# An antibody on the helices of a hemerythrin-like protein

Let's begin with the surface our antibody covers. It is a helical face of a hemerythrin-like domain-containing protein, where greasy leucine and isoleucine side chains lie among glutamates and lysines.

Here is the target: MSGPSLKKRDAHSSIHEAALNEARELRELFGKFLHEDQKEKATQVVEITIEHWESRTLKHAESEEEGLYKEIVEENNEMEKTVIQLTRDHDLMRRIVGEMKERLQTKEPDERMIMLIDSLIIIDEIHNEDEMNNLLSNSE

And here is the starting antibody Fv: VH: EVTLKESGPALVKPTQTLTLTCTFSGFSLSTSPGMVGWIRQPPGKALEWLANILSLGGKIYNPSLKNRLTISKDTSKNQVVLTMTNMDPVDTATYYCARLTITGIDVWGQGTMVTVSS VL: DIQMTQSPSSLSASVGDRVTITCLASEDISRLRAWYQQKPGKAPKLLIYAVDNLASGVPSRFSGSGSGTDYTLTISSLQPEDFATYYCQQSWDLPITFGGGTKVEIK

Predicted starting complex, target first:
Amino acid sequence: MSGPSLKKRDAHSSIHEAALNEARELRELFGKFLHEDQKEKATQVVEITIEHWESRTLKHAESEEEGLYKEIVEENNEMEKTVIQLTRDHDLMRRIVGEMKERLQTKEPDERMIMLIDSLIIIDEIHNEDEMNNLLSNSE
Amino acid sequence: EVTLKESGPALVKPTQTLTLTCTFSGFSLSTSPGMVGWIRQPPGKALEWLANILSLGGKIYNPSLKNRLTISKDTSKNQVVLTMTNMDPVDTATYYCARLTITGIDVWGQGTMVTVSS
Amino acid sequence: DIQMTQSPSSLSASVGDRVTITCLASEDISRLRAWYQQKPGKAPKLLIYAVDNLASGVPSRFSGSGSGTDYTLTISSLQPEDFATYYCQQSWDLPITFGGGTKVEIK
């Protein structure tokens, strides 16, 4: 299979994988500073991590919800359930980032912060797989 | 396309405070991933990272220079400002504004040469 | 601070030569390492990030490799536009630090 449809899927997937790779590098760096008990550096990495998720991944998610997802449902009403499920993934990620921001204002980074970051990565991995398999392949 | 442009004085006397402004276009600090920051390069020497600022306001400084540096932003003007106090001839360098991510520095300004001498 | 030691500090080469530049970090820096090219009077330009990924627009004759503390930049067939100074960089610890540079000159 080749052509515009495959290239569109490849470009979309590439954007998501690049963002995930940076998130994974930030997670590794956070774990290092937390393990070394370097609290100021760990806090700085959390700030960078929150910036990454909000300004890149979740900004892209907002764009999908306002454009792509609506267009797909307009062309195929049967995709509405899938779009709702994919939007729920985004909402979970927003809630997790919200908790990260709140905790950072009142606490030094800890093991809960690791769990929150790992949850974001895992949810986004599952979300990207579901989006490619259940939404973009069906909307060709 | 993303561009960054440094502005500030070419000559500063010892003990004075240097103020550099980075003006950027093609992206907004409030809506774009990454950090904006400053790197300097003394003539014929290696690059030295100075400071970064995030769109959410977080600031990160080189520890060896932390007490001399202040970084701030004006999102309405798409500008980042660096101040460096108590300038000395060893601070003579080209100062670059840059966009950074954790994996690299992907956009550089043209640089501005700052000479510190009497 | 993580110190980055580049070698050689300079080298002379001819167009078509294979060039290898080495950067040694004072400790393991995982994958947060990059390479930059800088021509006289110009700002540096990102070549390689995260060990071996080519930055946008960088020719395939450039490659990065390495693990642990050792990291290399290779130019498979040197071109006239490749005569420049090259810097390695790590962002595994703060402050972010750079190597001392390797100047590649015409033989």

Nothing is measured in a lab: structures and outcomes alike are computed predictions. I mark heavy-chain residues H: and light-chain residues L:, numbered sequentially along each chain, and residues without a prefix belong to the target. Each mutant is built on and compared with the best design so far, which I call the baseline.

## The loops around Ile48, Glu51 and Lys41

We start with H:S32Y in CDR-H1, where the serine just grazes the target's Glu51 and Ser55. With the tyrosine in place, predicted binding falls sharply. No reliable bound arrangement emerges, so I can only suggest that the loop has trouble housing a large ring.

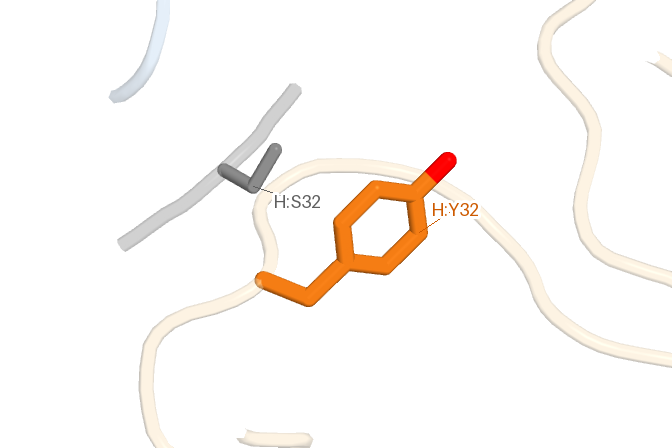
In this view of H:S32Y the old side chain is gray and the new one orange; target residues are blue in the close-ups, though none is near enough to appear here. The close-ups each come from a single predicted structure, whose polar contacts are dashed; the discussion ignores those that don't recur across predictions.

Next is L:D93E in CDR-L3. The aspartate rests against Phe33 and forms a salt bridge with Lys41. Modelled binding by this mutant trails far behind the baseline, and its placement becomes uncertain. The charge is unchanged, so the extra length is the likely trouble.

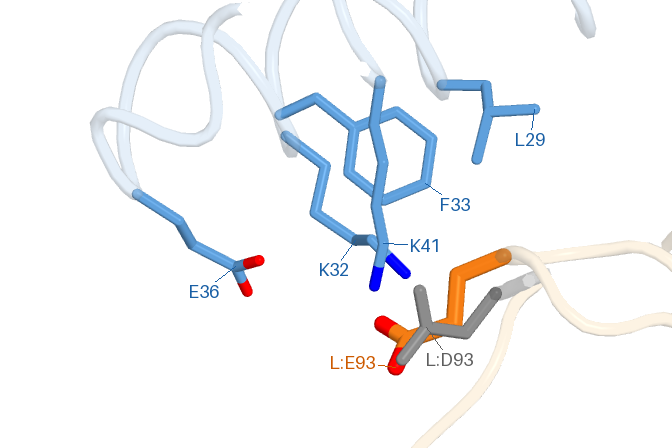
L:D93E is overlaid on the baseline pose, near Lys32, Phe33 and Lys41.

Now take H:I60N with H:I102N. The first isoleucine, in CDR-H2, touches Gln44 and Ile48, and the second, in CDR-H3, touches Leu26 and Leu29. As I read the prediction, the pair is a large loss for binding. There is no dependable complex to inspect. Polar amides probably cover these greasy residues poorly, though we cannot divide the blame.

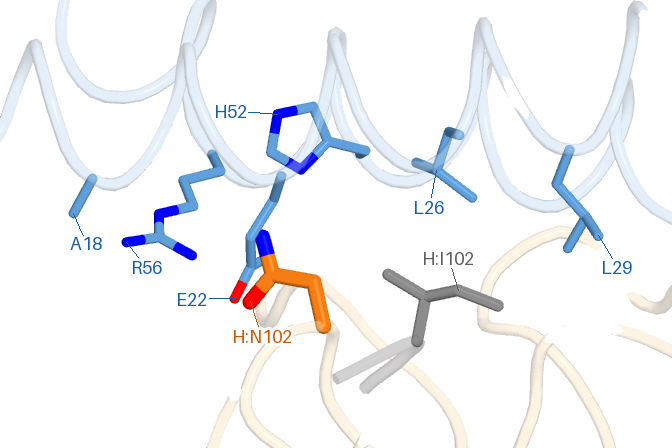
H:I102N is overlaid on the baseline pose, with Glu22, Leu26 and Leu29 among its neighbours.

H:M35I changes a CDR-H1 methionine that leans on Ile48. Under this mutation, computed binding is worse. The isoleucine still reaches Ile48, and the H:Gly34 backbone gains a hydrogen bond to Glu51. However, H:Pro33 leaves Arg56, and Glu51 loses both its packing with H:Leu54 and its bond to the H:Leu56 backbone. A stiffer, branched side chain may be nudging the surrounding loops.

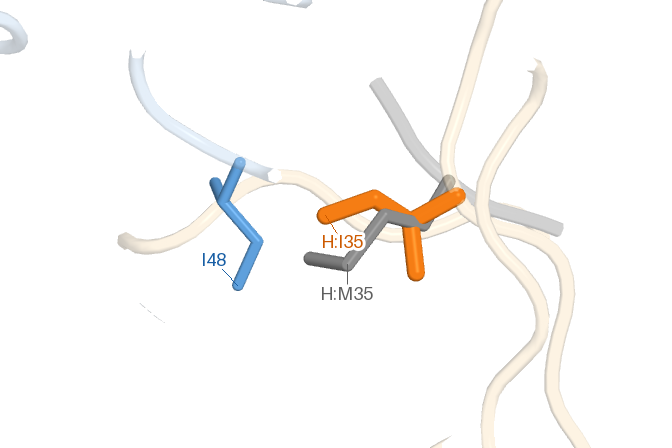
H:M35I is shown beside Ile48.

In CDR-L3, L:L94E replaces a leucine that lies against Lys41 and hydrogen-bonds to it through the backbone. Following this mutation, the antibody is expected to bind much less tightly. It finds no settled position. Perhaps a charge here cannot repay the loss of nonpolar surface, even next to a lysine.

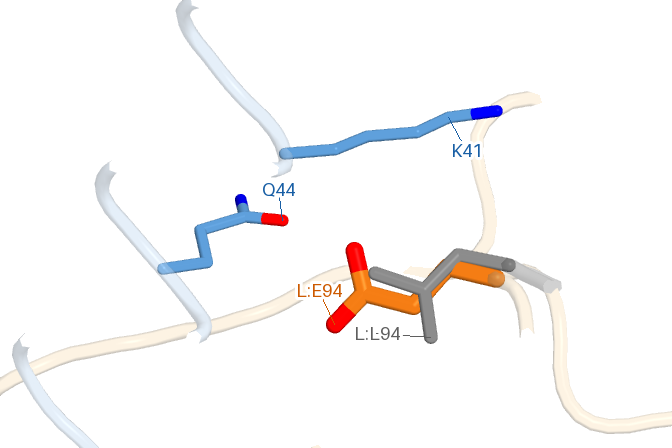
L:L94E is superimposed on the baseline pose beside Lys41 and Gln44.

Consider H:S32T with H:L54H. The serine skims the target's Glu51 and Ser55, while the CDR-H2 leucine nestles against Glu47, Ile48 and Glu51. With both in place, predicted binding drops steeply, leaving no trustworthy pose. Histidine may suit Ile48 less well than leucine does, but the threonine could also contribute.

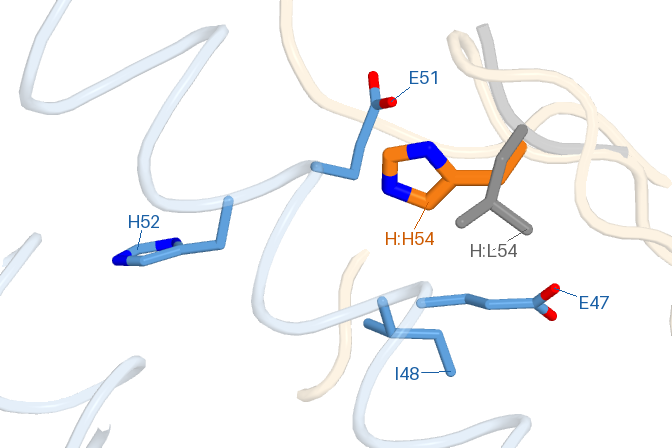
H:L54H is overlaid on the baseline pose among Glu47, Ile48, Glu51 and His52.

## The patch at Leu29 and its surroundings

Here H:M35I returns, paired with L:W92E. The methionine touches Ile48. The CDR-L3 tryptophan spreads over Glu28, Leu29 and Lys32, with a backbone hydrogen bond to that lysine. Computed binding by this mutant lags far behind the baseline, and the docking is unresolved. H:M35I alone costs less, so losing the broad ring probably adds damage.

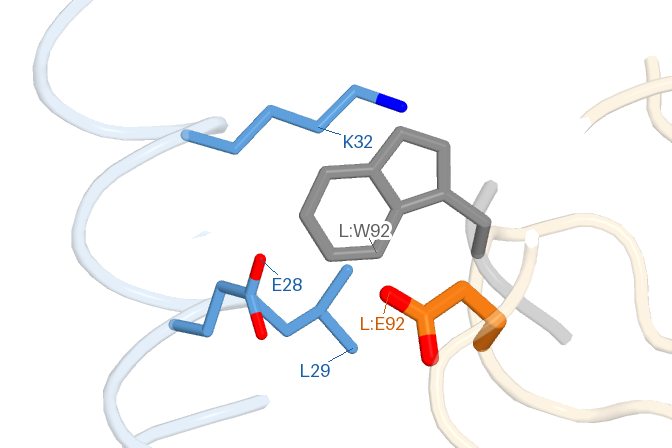
L:W92E is shown with Glu28, Leu29 and Lys32.

What about L:W92Q together with H:G34Y? This replaces the same tryptophan and a CDR-H1 glycine that brushes Glu51. To my eye, the pair is a heavy predicted loss, with no convincing complex. Glutamine may cover Leu29 poorly, or tyrosine may crowd the heavy-chain loop.

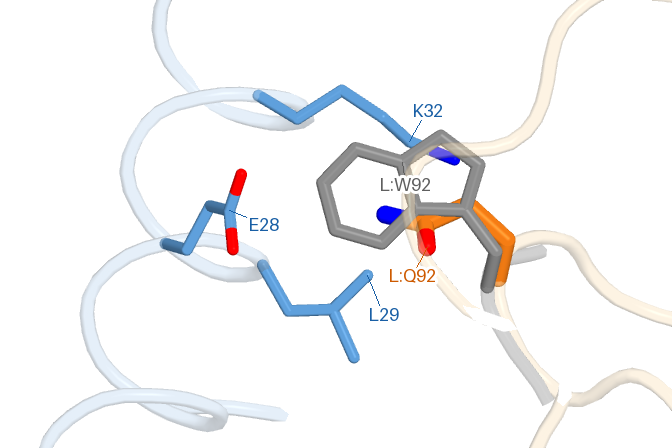
L:W92Q is laid onto the baseline pose by Glu28, Leu29 and Lys32.

Next door, L:S91T adds a methyl group to a serine in marginal contact with Leu29. Under this mutation, modelled binding is far worse. The antibody cannot be placed with confidence, and that faint contact does not explain so large an effect.

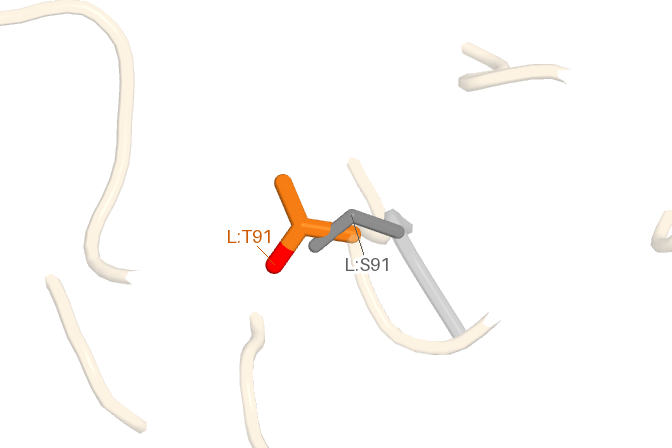
L:S91T is overlaid on the baseline pose, with no target residue close enough to draw.

## The flanks at Glu51 and Lys41

Now H:M35I, at the Ile48 contact, comes with H:S55A, which removes a CDR-H2 hydroxyl that hydrogen-bonds to Glu51. Following these mutations, the antibody is predicted to bind far less tightly, and its pose is uncertain. The result is poorer than with H:M35I alone, so the hydroxyl may matter when the nearby loops are already disturbed.

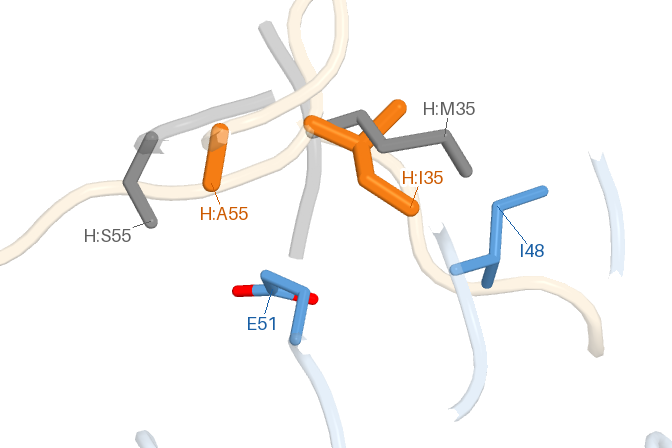
H:S55A and H:M35I appear with Ile48 and Glu51.

Still on the starting design, we take H:G58S in CDR-H2 and L:P95E in CDR-L3. Neither original residue keeps steady contact with the target. With these in place, predicted binding rises, and both enter the baseline.

L:Glu95 lies along Lys41 and makes a salt bridge to it, while H:Ser58 lightly touches Gln44 and Glu47. Nearby, the L:Asp93 backbone gains a bond to Lys41, H:Leu56 trades its Glu51 bond for packing on Glu47, and H:Ile60 leaves Ile48. The new charge pair is an attractive explanation, but neither mutation is tested alone.

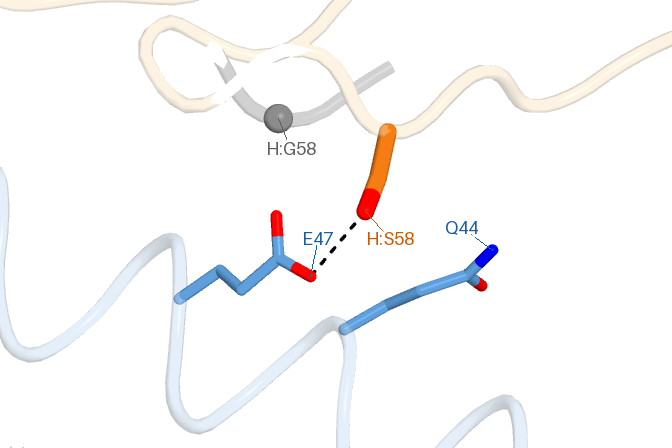
H:G58S is shown beside Gln44 and Glu47.

## The glutamates facing CDR-H3 and CDR-H2

H:T103Q lengthens a CDR-H3 residue that only just reaches Glu22 and Glu25. Modelled binding by this mutant surpasses the baseline, so we carry it forward.

The glutamine settles against both glutamates and hydrogen-bonds to Glu25. H:Ile102 moves from Leu29 to Glu25 and Ile48, H:Pro33 meets Glu51, and L:Arg31 gives up its salt bridge to Glu25. I infer that the longer, neutral hydrogen-bond donor reaches an acid that threonine could not engage.

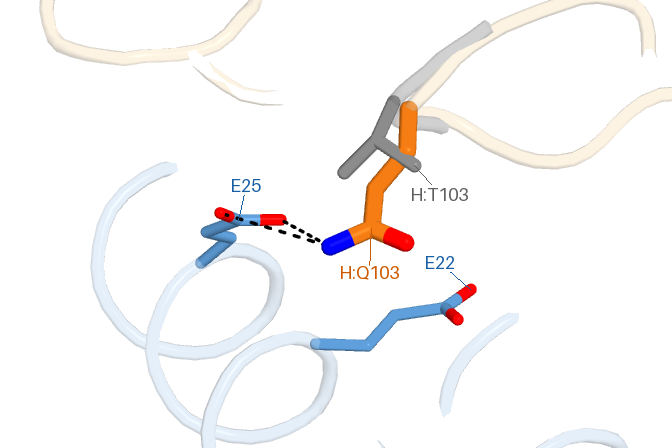
H:T103Q appears with Glu22 and Glu25.

On this baseline we revisit H:S55A, alongside H:D106H. The serine touches and hydrogen-bonds to Glu51, while the CDR-H3 aspartate has no lasting target contact. The way I see it, the pair is a predicted gain, and both mutations stay.

The alanine still rests on Glu51, and the histidine finds no steady partner on the target. H:Pro33 loses the target's Glu51 and Ser55, and the H:Lys59 backbone loses a bond to Gln44. These contacts don't explain the gain, though they suggest the serine's hydrogen bond is dispensable in this setting.

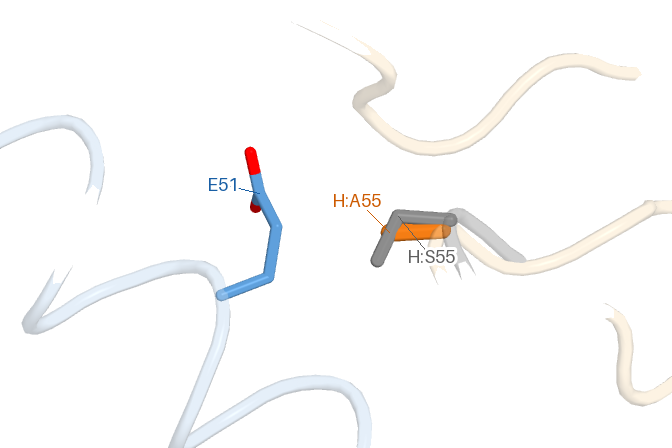
H:S55A is shown next to Glu51.

## Across both chains, from Gln44 to Glu25

Next, H:I60N joins L:W92P. The isoleucine now sits on Gln44, and the tryptophan covers Glu28, Leu29 and Lys32. Under these mutations, computed binding is much worse.

The asparagine hydrogen-bonds to Lys41 and Gln44, and H:Arg99 gains a salt bridge to Glu51. But the proline makes no steady contact, and H:Gln103 lets go of Glu25. The new polar contacts seem unable to make up for the ring, although this pair cannot isolate its role.

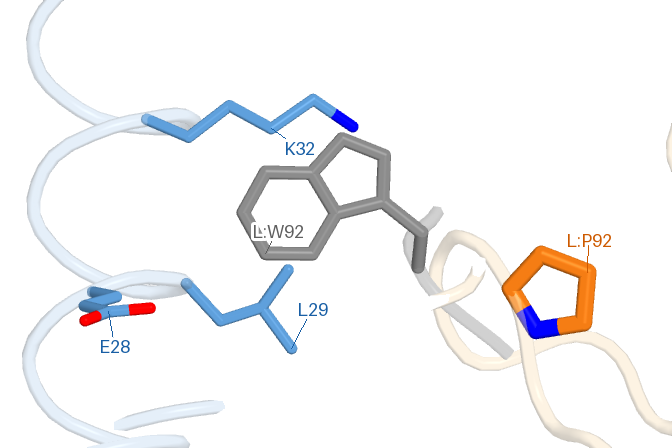
L:W92P appears with Glu28, Leu29 and Lys32.

Now consider H:S58H with H:I102S. In the current baseline, H:Ser58 hydrogen-bonds to Glu47, and H:Ile102 touches Glu25, Leu26 and Ile48. Following these mutations, the antibody is expected to hold the target far more loosely.

The whole pose shifts. The histidine keeps the Glu47 bond and meets Thr43, while the new serine bonds to His52 and, through its backbone, to Glu51. H:Leu54 leaves Ile48, and H:Gln103 leaves Glu22. I suspect the loss of a hydrophobic anchor, which also fits H:I102N, but each comes with a second mutation.

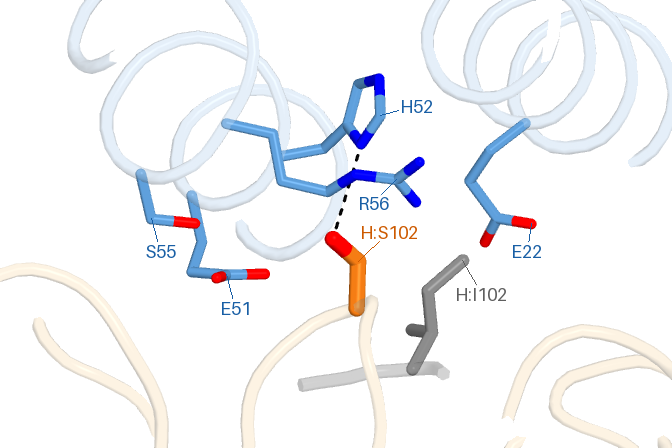
H:I102S is shown near Glu51, His52 and Arg56, with the old binder laid onto the new pose.

Take H:I60Y with L:A50R. The isoleucine contacts Gln44, and the CDR-L2 alanine grazes Glu25. With both in place, predicted binding falls a long way.

The tyrosine keeps Gln44 and bonds to Glu47, while the arginine touches Asn21 and forms a salt bridge with Glu25. Meanwhile H:Leu54, H:Ala55 and H:Leu56 lose their packing on Gln44, Glu51 and Glu47, respectively. One or both of the larger side chains may be prying CDR-H2 away.

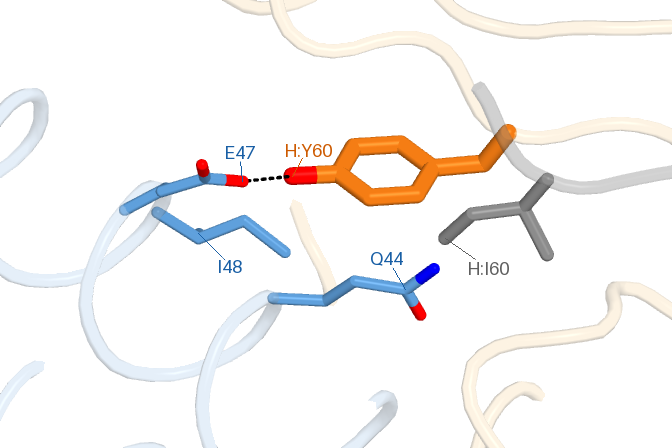
H:I60Y is shown with Gln44, Glu47 and Ile48.

## The whole interface

The best design carries H:G58S, L:P95E, H:T103Q, H:S55A and H:D106H. It is predicted to bind far better than the start, and its interface is modelled with confidence.

Here is its sequence: VH: EVTLKESGPALVKPTQTLTLTCTFSGFSLSTSPGMVGWIRQPPGKALEWLANILALGSKIYNPSLKNRLTISKDTSKNQVVLTMTNMDPVDTATYYCARLTIQGIHVWGQGTMVTVSS VL: DIQMTQSPSSLSASVGDRVTITCLASEDISRLRAWYQQKPGKAPKLLIYAVDNLASGVPSRFSGSGSGTDYTLTISSLQPEDFATYYCQQSWDLEITFGGGTKVEIK

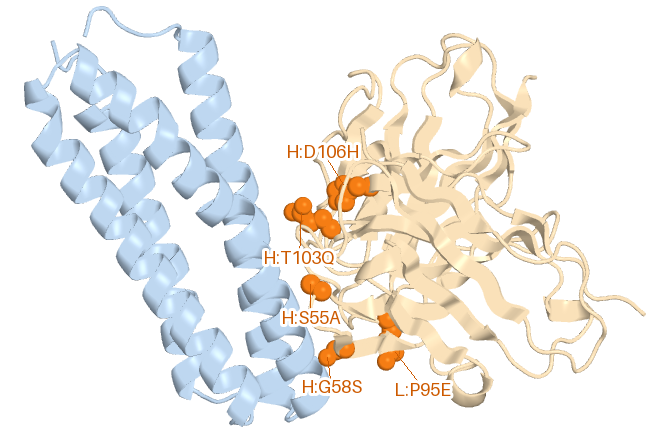
The final complex has the target in pale blue and the antibody in pale orange, with side chains that differ from the start as orange spheres.

So what does this target want? The predictions favor a nonpolar centre: H:Met35 and H:Leu54 on Ile48, H:Ile102 spanning Leu26 and Ile48, the broad ring of L:Trp92 over Leu29, and L:Leu94 against Leu29, Phe33 and Val45. H:Ile60 on Gln44 also appears worth keeping.

Around that centre, they favor well-placed polar groups: an acid at L:Glu95 for Lys41, a long amide at H:Gln103 for Glu22 and Glu25, and a small hydroxyl at H:Ser58 for Glu47. Of these, only the glutamine is tested alone.

They argue against adding bulk at H:Ser32, L:Ser91 or L:Asp93, branching at H:Met35, and making the hydrophobic contacts polar, though much of that last lesson comes from paired mutations. In these models, a new hydrogen bond or salt bridge is no guarantee of a gain when the packing around it gives way.